# Fitting an antibody Fv to a putative pre-16S rRNA nuclease

The chemical problem at this site is that greasy and charged groups share one surface. The target, a putative bacterial pre-16S rRNA nuclease, presents largely nonpolar strands alongside helices bearing glutamates and an arginine. A binder has to cover the hydrophobic parts while leaving the polar groups with either water or a partner.

Every structure and outcome here reflects a prediction model's view of the interface, not an experiment. Numbering is sequential along each chain.

Target: MGRALAIDYGRKRCGVAVTDPARIIASPLLTVPSGELEAFLREYIPQENVTDVIIGYPVTMNNLPSESVKYIDPFIARFRKIFPEIPLHLADERFTSQMALQTMIEGGVSKSGRRDKGMADRISASIILQSWLTGRENKNRN

Starting Fv: VH: QVQLVQSGAEVKKPGASVKVSCKASGYTFKFFAAHWVRQAPGQGLEWMGYILSVDGEIKYNEKFKGKATMTSDTSASTAYMELSSLRSDDTAVYYCARSSSHSLFYMAYWGQGTTVTVSS VL: DIVMTQSPSTLSASVGDRVTITCKASQSIIIFLAWYQQKPGKAPKLLISDASTLQSGVPSRFSGSGSGTEFTLTISSLQPDDFATYFCQQDFLQIATFGQGTKLEIK

Here is the predicted structure of the unmutated complex.
């Protein structure tokens, strides 16, 4: 089984998380400018045998697409052209930023450290990825 | 094949500065963090910080803010760490390390280390 | 700030022994812990990631376990090549912290 990779897609920057090859744990990997994301994926996906990609998809509390879908929808279309054999899963991200903040608070990250947008983006991506792993009833790391 | 080659040993007097280099090969430098780790004689490992060149992110361990300055030259696939206002307790081996393919902070690839000796 | 405490600081053992090294975190780090081996004059080598995942090329006599605040590295049958210093490292919330190290010496 290949790695799974999750993206917390933003207008300016994207958080990326990946699993180990056995898909036991999701770990934050990097934050990349949105304009660099395709170049990263073109290299990383074949090199590390990524076989599933998950992207956070923002909806409003009324389940309508948010303004940020103007930036995400073109990427989704582009991804499907570049990687037609790789499933792209859309994940509900309405609460992932709040959960990432909560994780940093519980971990003792200072108020100034919690303003680290790169850290927050990567943690959000790992939450998306871990939720997806749990939802598929894949074996968790014990 | 991932390889990290560091600059050679340095002997410095107190008050001087030193710049250590770490030349990377075998991967796309900007997509992986370059970490710096120090080890004083007879002591354990101390994480100093990283630079992630693709977005220009630099993060320092608070202990080393003001002491260490990390930079990179992406076109040369090289990370740098400069230590300023050297003191005798800055005597250590300084390692660069690249993150693993699946985690930012598991350091899967290491340079050979650069010994910096600060003596009068 | 997460503090990582290893025990023992020094361990004397003979070839063929089973040894256990413990790493304790000052707060839960879930499973976000790695183990490194370092021989004198050499750079550290990553052995185990995520508490229990053995790195490629690492002998199966090495194993890791634990979660939350307590973690162990076990060597099931010591070989001459295993006499080294071992470090644990947490990466919870993207701050790296090493334990102080455990020196494994020949008896």
């Amino acid at each position: 089984m290949g790695r799974a990779l999750a993206i917390d897609y933003g207008r300016k920057r994207c958080g990326v998380a990946v699993t180990d090859p056995a898909r036991i744990i999701a770990s934050p990997l990097l934050t990349v400018p949105s304009g660099e994301l395709e170049a990263f994926l073109r290299e990383y996906i074949p090199q590390e045998n990524v076989t599933d990609v998950i992207i956070g998809y923002p909806v409003t509390m009324n389940n309508l697409p948010s303004e940020s879908v103007k930036y995400i929808d073109p990427f989704i279309a582009r991804f499907r052209k570049i990687f037609p054999e790789i499933p792209l899963h859309l994940a509900d991200e309405r609460f992932t930023s709040q959960m990432a903040l909560q994780t940093m608070i519980e971990g003792g990250v200072s108020k100034s450290g919690r303003r680290d947008k790169g850290m927050a983006d990567r943690i959000s991506a790992s939450i998306i990825l871990q939720s997806w792993l749990t939802g598929r009833e894949n074996k968790n790391r014990n | 094949q991932v390889q990290l080659v560091q600059s050679g040993a340095e002997v410095k007097k107190p008050g001087a500065s030193v710049k250590v280099s770490c030349k990377a090969s075998g991967y796309t430098f900007k997509f992986f963090a370059a970490h710096w780790v120090r080890q004083a004689p007879g002591q354990g490992l101390e994480w100093m910080g990283y630079i992630l060149s693709v977005d220009g992110e630099i993060k320092y361990n608070e202990k080393f803010k003001g002491k260490a300055t990390m930079t990179s030259d992406t076109s040369a696939s090289t990370a740098y760490m400069e230590l300023s206002s050297l003191r005798s307790d800055d005597t250590a081996v300084y390692y660069c390390a690249r993150s693993s393919s699946h985690s930012l902070f598991y350091m899967a690839y290491w340079g050979q280390g650069t010994t910096v000796t600060v003596s009068s | 700030d997460i503090v990582m405490t290893q025990s023992p600081s020094t361990l004397s053992a003979s070839v063929g022994d089973r040894v256990t090294i413990t790493c304790k975190a000052s707060q839960s780090i879930i499973i976000f812990l790695a183990w490194y081996q370092q021989k004198p004059g050499k750079a550290p080598k990553l052995l185990i990631s995520d508490a229990s995942t053995l790195q490629s090329g690492v002998p199966s006599r090495f194993s890791g376990s634990g979660s939350g605040t307590e973690f162990t590295l076990t060597i099931s049958s010591l070989q001459p090549d295993d006499f080294a210093t071992y470090f644990c490292q947490q990466d919870f919330l993207q701050i790296a912290t090493f334990g102080q190290g455990t020196k494994l010496e020949i008896k």

## The CDR3 loops and the hydrophobic contacts

Once heavy leucine 104 to tyrosine and light glutamine 94 to glutamate are introduced, the Fv is predicted to become a far weaker binder. In the starting design, our initial baseline, heavy Leu104 makes a backbone hydrogen bond with target Pro28 and rests against target Arg122. Light Gln94 hydrogen-bonds to that arginine and touches target Met119.

The variant cannot be placed reliably, so there are no new contacts to inspect. Tyrosine may be too bulky, or glutamate costly to bury, but neither substitution can be blamed individually.

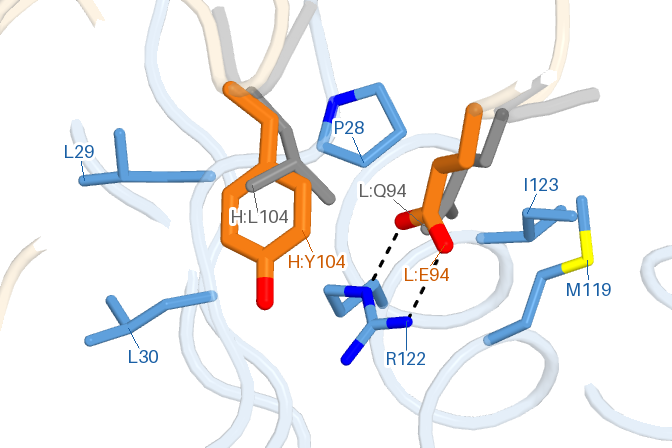
Heavy leucine 104 to tyrosine and light glutamine 94 to glutamate, with old side chains gray, new ones orange, and target residues including Pro28, Met119 and Arg122 blue. These views use one predicted model apiece and draw its polar contacts as dashes; the discussion ignores those that don't recur across predictions.

Introduced into the baseline, heavy phenylalanine 31 to leucine and light isoleucine 31 to methionine produce a large loss in predicted binding. Both sit in CDR1 loops: heavy Phe31 covers Ala39 and Phe40 on a target helix, and light Ile31 meets Ile25 on a target strand. Again, no dependable pose emerges. Both replacements are hydrophobic, which suggests that shape matters at one or both positions.

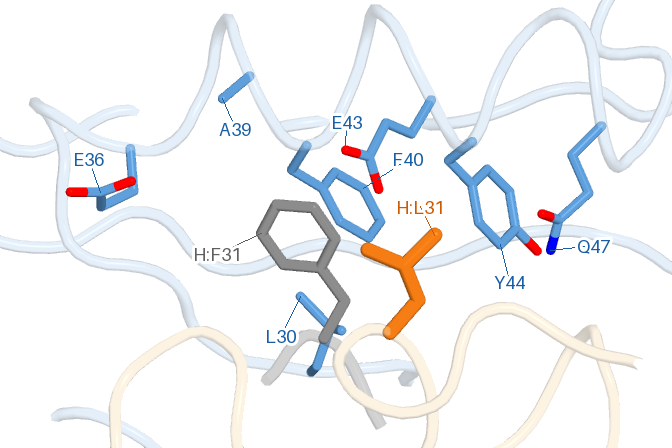
Heavy phenylalanine 31 to leucine, near target Ala39, Phe40 and Glu43.

The predicted interface for heavy valine 54 to leucine is far worse than the baseline's. This CDR-H2 valine nestles against target Val32, Pro33 and Glu36, where a strand gives way to a helix. Leucine is longer and branches farther from the backbone, so it may not fit, though without a trustworthy pose that remains an inference. The starting design stays the baseline.

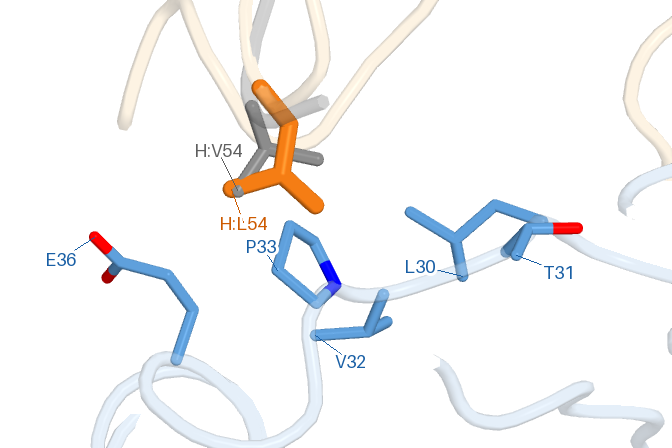
Heavy valine 54 to leucine, beside target Val32, Pro33 and Glu36.

## The light chain at target Ile25

With light aspartate 50 to tyrosine in place, predicted binding rises. The CDR-L2 aspartate touches only target Ile25, whereas tyrosine also reaches target Ser27 and hydrogen-bonds to it. A ring tipped with a hydroxyl plausibly suits this partly nonpolar strand.

Other contacts shift too. Heavy His102 leaves target Thr19 and Asp20 for Arg3, and heavy Leu104 loses its backbone bond to target Pro28, so the gain may be the net of several effects. This design becomes the baseline.

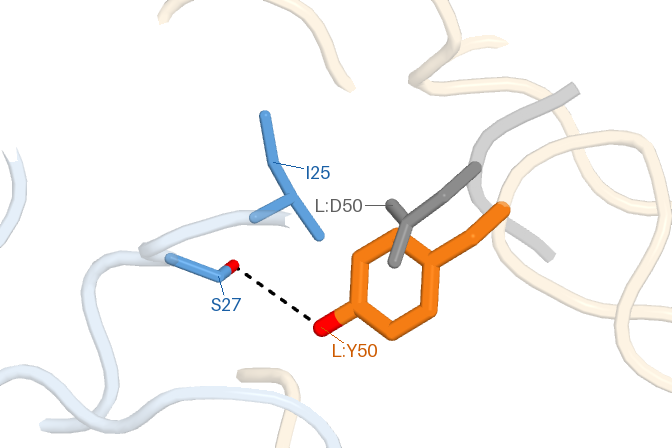
Light aspartate 50 to tyrosine, with target Ile25 and Ser27.

Once light isoleucine 31 to arginine is introduced, the Fv is expected to bind more weakly. Isoleucine sits against target Ile25, while arginine only grazes target Ile24 and Ile25. Light Tyr50 picks up target Asp20, but that apparently cannot repay trading a compact hydrophobic group for a flexible, charged one. Isoleucine stays.

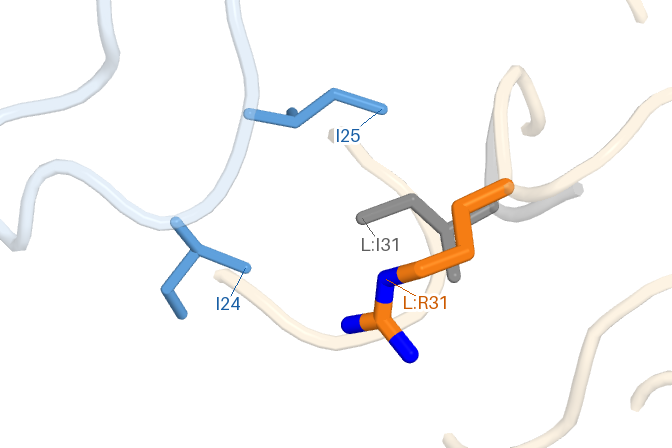
Light isoleucine 31 to arginine, next to target Ile24 and Ile25.

## CDR-H2 at target Arg122 and Pro33

Made in the baseline, heavy tyrosine 50 to proline produces a loss in modelled binding. The tyrosine hydrogen-bonds to target Arg122, and proline keeps no consistent contact with the target. The missing bond is one likely cause, although proline also restricts the backbone and could distort the base of the loop. The substitution is dropped.

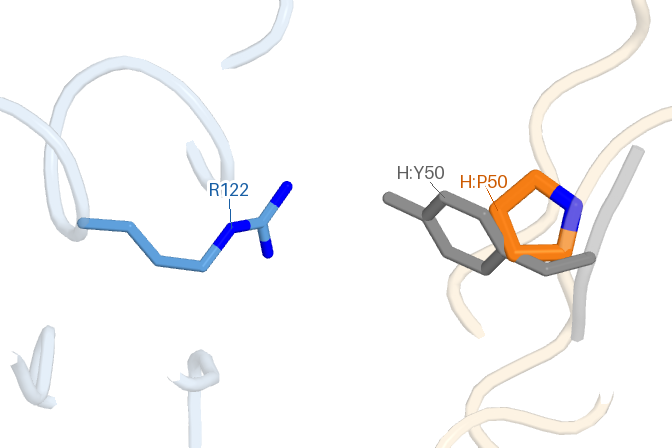
Heavy tyrosine 50 to proline, with target Arg122.

For heavy aspartate 55 to serine, the computed interface is better than the baseline's. Both residues lie against target Pro33, so the contacts do not explain the gain. Perhaps a neutral side chain is easier to shield from water here than a carboxylate. Heavy Ser55 joins light Tyr50 in the baseline.

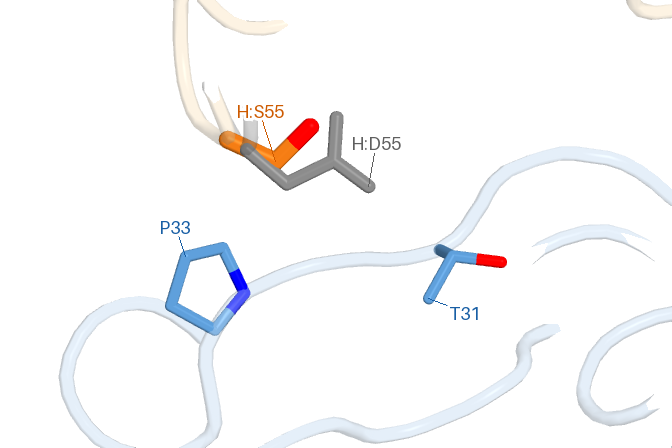
Heavy aspartate 55 to serine, near target Thr31 and Pro33.

## Across the light-chain loops

With light phenylalanine 32 to histidine in place, predicted binding stays about level. The CDR-L1 phenylalanine leans on target Ile25, while the smaller, more polar histidine finds no lasting partner on the target. That contact seems dispensable in this background, perhaps because light Ile31 and Tyr50 also cover it. The baseline keeps phenylalanine.

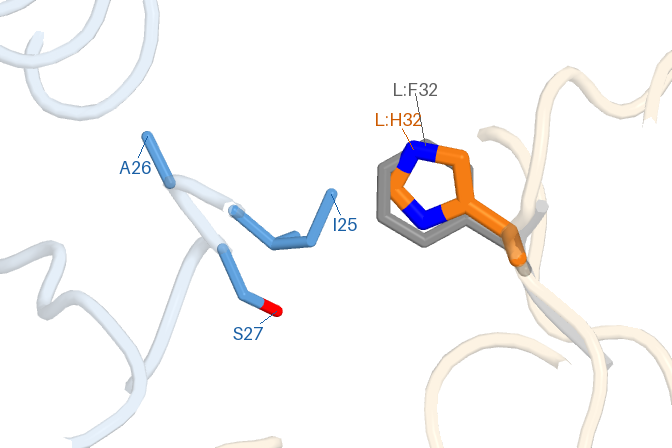
Light phenylalanine 32 to histidine, alongside target Ile25, Ala26 and Ser27.

Once light tyrosine 50 to aspartate restores the starting residue, the Fv is predicted to bind neither more tightly nor more weakly. Aspartate merely brushes target Ile25 and Ser27, and the tyrosine's hydrogen bond disappears. Meanwhile, heavy His102 leaves target Arg3, returns to Thr19 and Asp20, and makes its own hydrogen bond to target Ser27. That compensation may be why undoing an earlier gain costs so little. The baseline retains tyrosine.

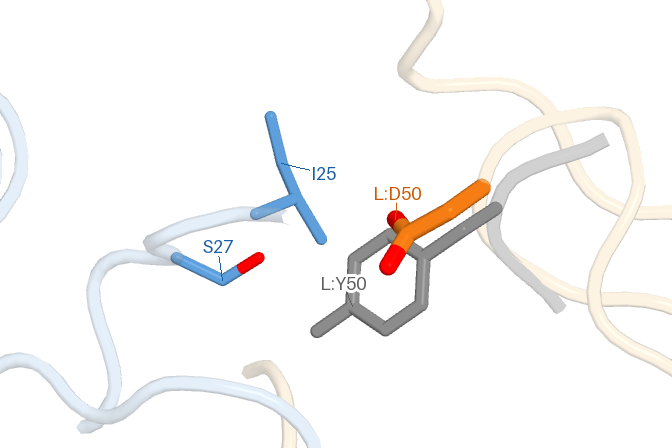
Light tyrosine 50 to aspartate, with target Ile25 and Ser27.

Introduced into the baseline, light phenylalanine 92 to threonine produces no net change in expected binding. This CDR-L3 ring only skims Gly107 in a target loop, and threonine has no persistent contact. There is probably little to lose here, and the substitution is not carried forward.

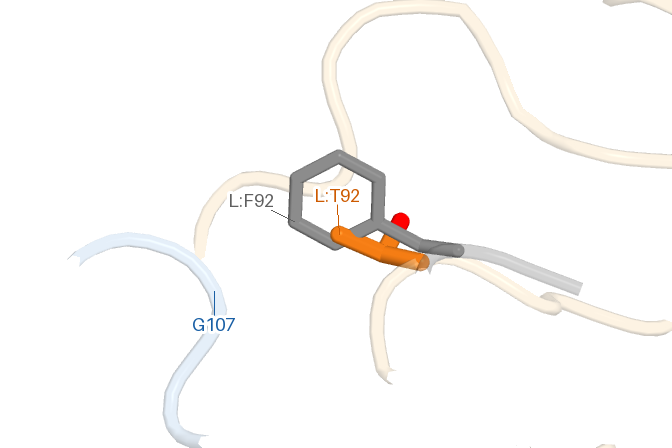
Light phenylalanine 92 to threonine, near target Gly107.

The modelled interface for light phenylalanine 32 to histidine together with light tyrosine 50 to aspartate is better than the baseline's. Where both large rings lay against target Ile25, light Asp50 now holds that contact, and light His32 faintly touches target Ile25, Ala26 and Ser27. Heavy His102 again trades target Arg3 for Thr19 and Asp20, and takes over the hydrogen bond to Ser27.

Each substitution alone is neutral against this same baseline, so the gain belongs to the pair. The heavy His102 shift cannot be the whole explanation, since aspartate alone produces it too. Possibly the two smaller residues let the loops settle together against the strand. Both enter the baseline.

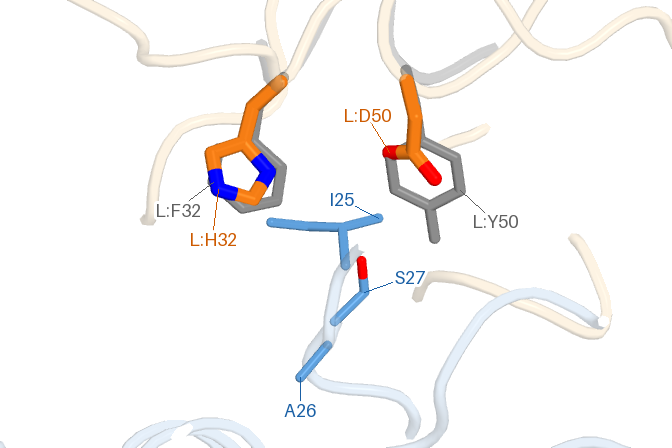
Light phenylalanine 32 to histidine and light tyrosine 50 to aspartate, beside target Ile25, Ala26 and Ser27.

## Along CDR-H2 and CDR-H3

With heavy serine 53 to alanine in place, computed binding holds level. Neither residue engages the target consistently from this CDR-H2 position, so the hydroxyl appears to contribute little. The baseline is unchanged.

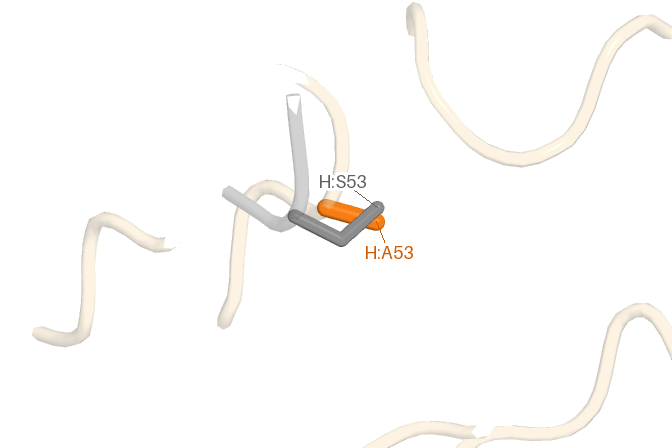
Heavy serine 53 to alanine, with no target residue close enough to show.

Once heavy serine 55 to tyrosine is introduced, predicted affinity is about the same. Serine touches target Pro33, and tyrosine extends that to target Arg13, Thr31 and Gly118. Nearby, heavy Leu52 gains target Leu30, but heavy Val54 loses target Pro33. The added surface may be offset by disturbing the valine, a reminder that more contact need not mean a better interface. Serine stays.

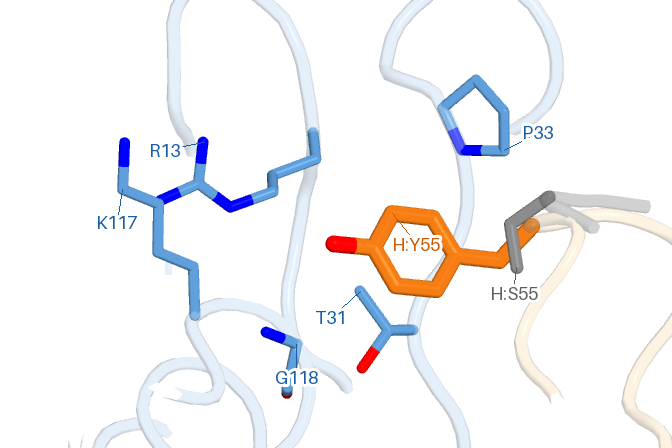
Heavy serine 55 to tyrosine, among target Arg13, Thr31, Pro33 and Gly118.

Added to the baseline, heavy serine 55 to lysine and heavy histidine 102 to glutamine produce a loss in predicted binding. Lysine keeps target Pro33 and adds Thr31, while light Gln94 gains contact with target Arg122. In CDR-H3, glutamine retains target Asp20 and hydrogen-bonds to Arg3, but gives up the histidine's hold on Thr19 and Ser27.

Losing that fit against the strands is a plausible cause. However, neither substitution is tested alone, and the lysine's charge could also be responsible. Neither is kept.

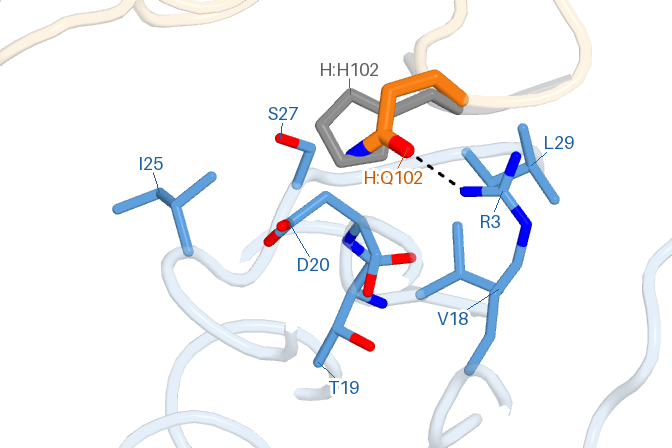
Heavy histidine 102 to glutamine, near target Arg3, Thr19, Asp20 and Ser27.

For heavy serine 101 to glycine, the predicted interface is worse than the baseline's. The backbone hydrogen bond to target Tyr44 survives, but the serine's packing and hydrogen bond with target Glu48 are gone. Next door, heavy His102 picks up target Arg3 while losing Thr19 and its bond to Ser27. Glycine probably both removes a partner for the glutamate and loosens the loop, so the baseline stands.

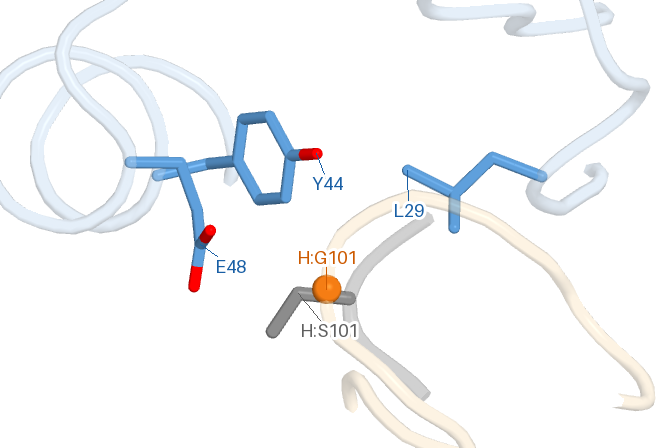
Heavy serine 101 to glycine, with target Leu29, Tyr44 and Glu48.

## The whole interface

The best design carries heavy aspartate 55 to serine and light phenylalanine 32 to histidine, with light position 50 back at its original aspartate. It is predicted to bind far better than the start, and its interface is modelled with confidence.

Best design: VH: QVQLVQSGAEVKKPGASVKVSCKASGYTFKFFAAHWVRQAPGQGLEWMGYILSVSGEIKYNEKFKGKATMTSDTSASTAYMELSSLRSDDTAVYYCARSSSHSLFYMAYWGQGTTVTVSS VL: DIVMTQSPSTLSASVGDRVTITCKASQSIIIHLAWYQQKPGKAPKLLISDASTLQSGVPSRFSGSGSGTEFTLTISSLQPDDFATYFCQQDFLQIATFGQGTKLEIK

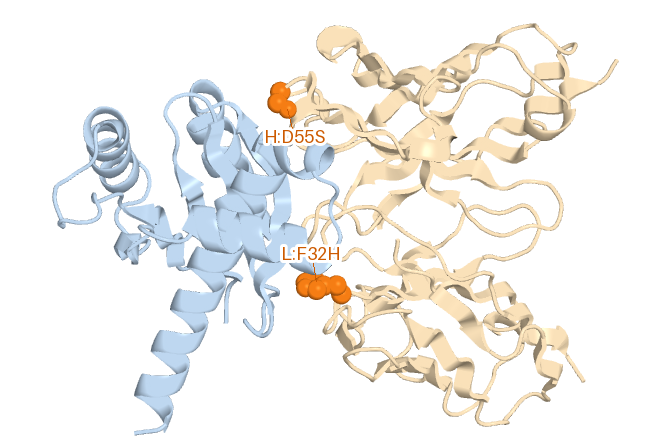
The whole final complex, with the target pale blue, the binder pale orange, and side chains that differ from the start as orange spheres.

On the nonpolar patches, the predictions favor closely fitted hydrophobic residues: heavy Val54 at target Val32 and Pro33, and light Ile31 at target Ile25. They also support keeping heavy Phe31, heavy Leu104 and light Gln94, although those are changed only in paired substitutions.

For the polar groups, they favor hydroxyl-bearing partners, with heavy Tyr50 at target Arg122 and heavy Ser101 at target Glu48, and probably a histidine at heavy 102 for target Ser27. The best model also has salt bridges from heavy Lys30, Glu57 and Lys59 to target Glu36, Arg122 and Asp116, respectively, though no design tests them.

At heavy 55, the predictions prefer serine to aspartate, and tyrosine does about as well as serine. Light His32 and Asp50 are favored as a pair, while heavy 53 and light 92 tolerate the smaller residues tried. What the predictions discourage is lengthening heavy Val54 to leucine, putting arginine at light 31, or stripping the hydrogen-bonding side chains from heavy 50 and 101.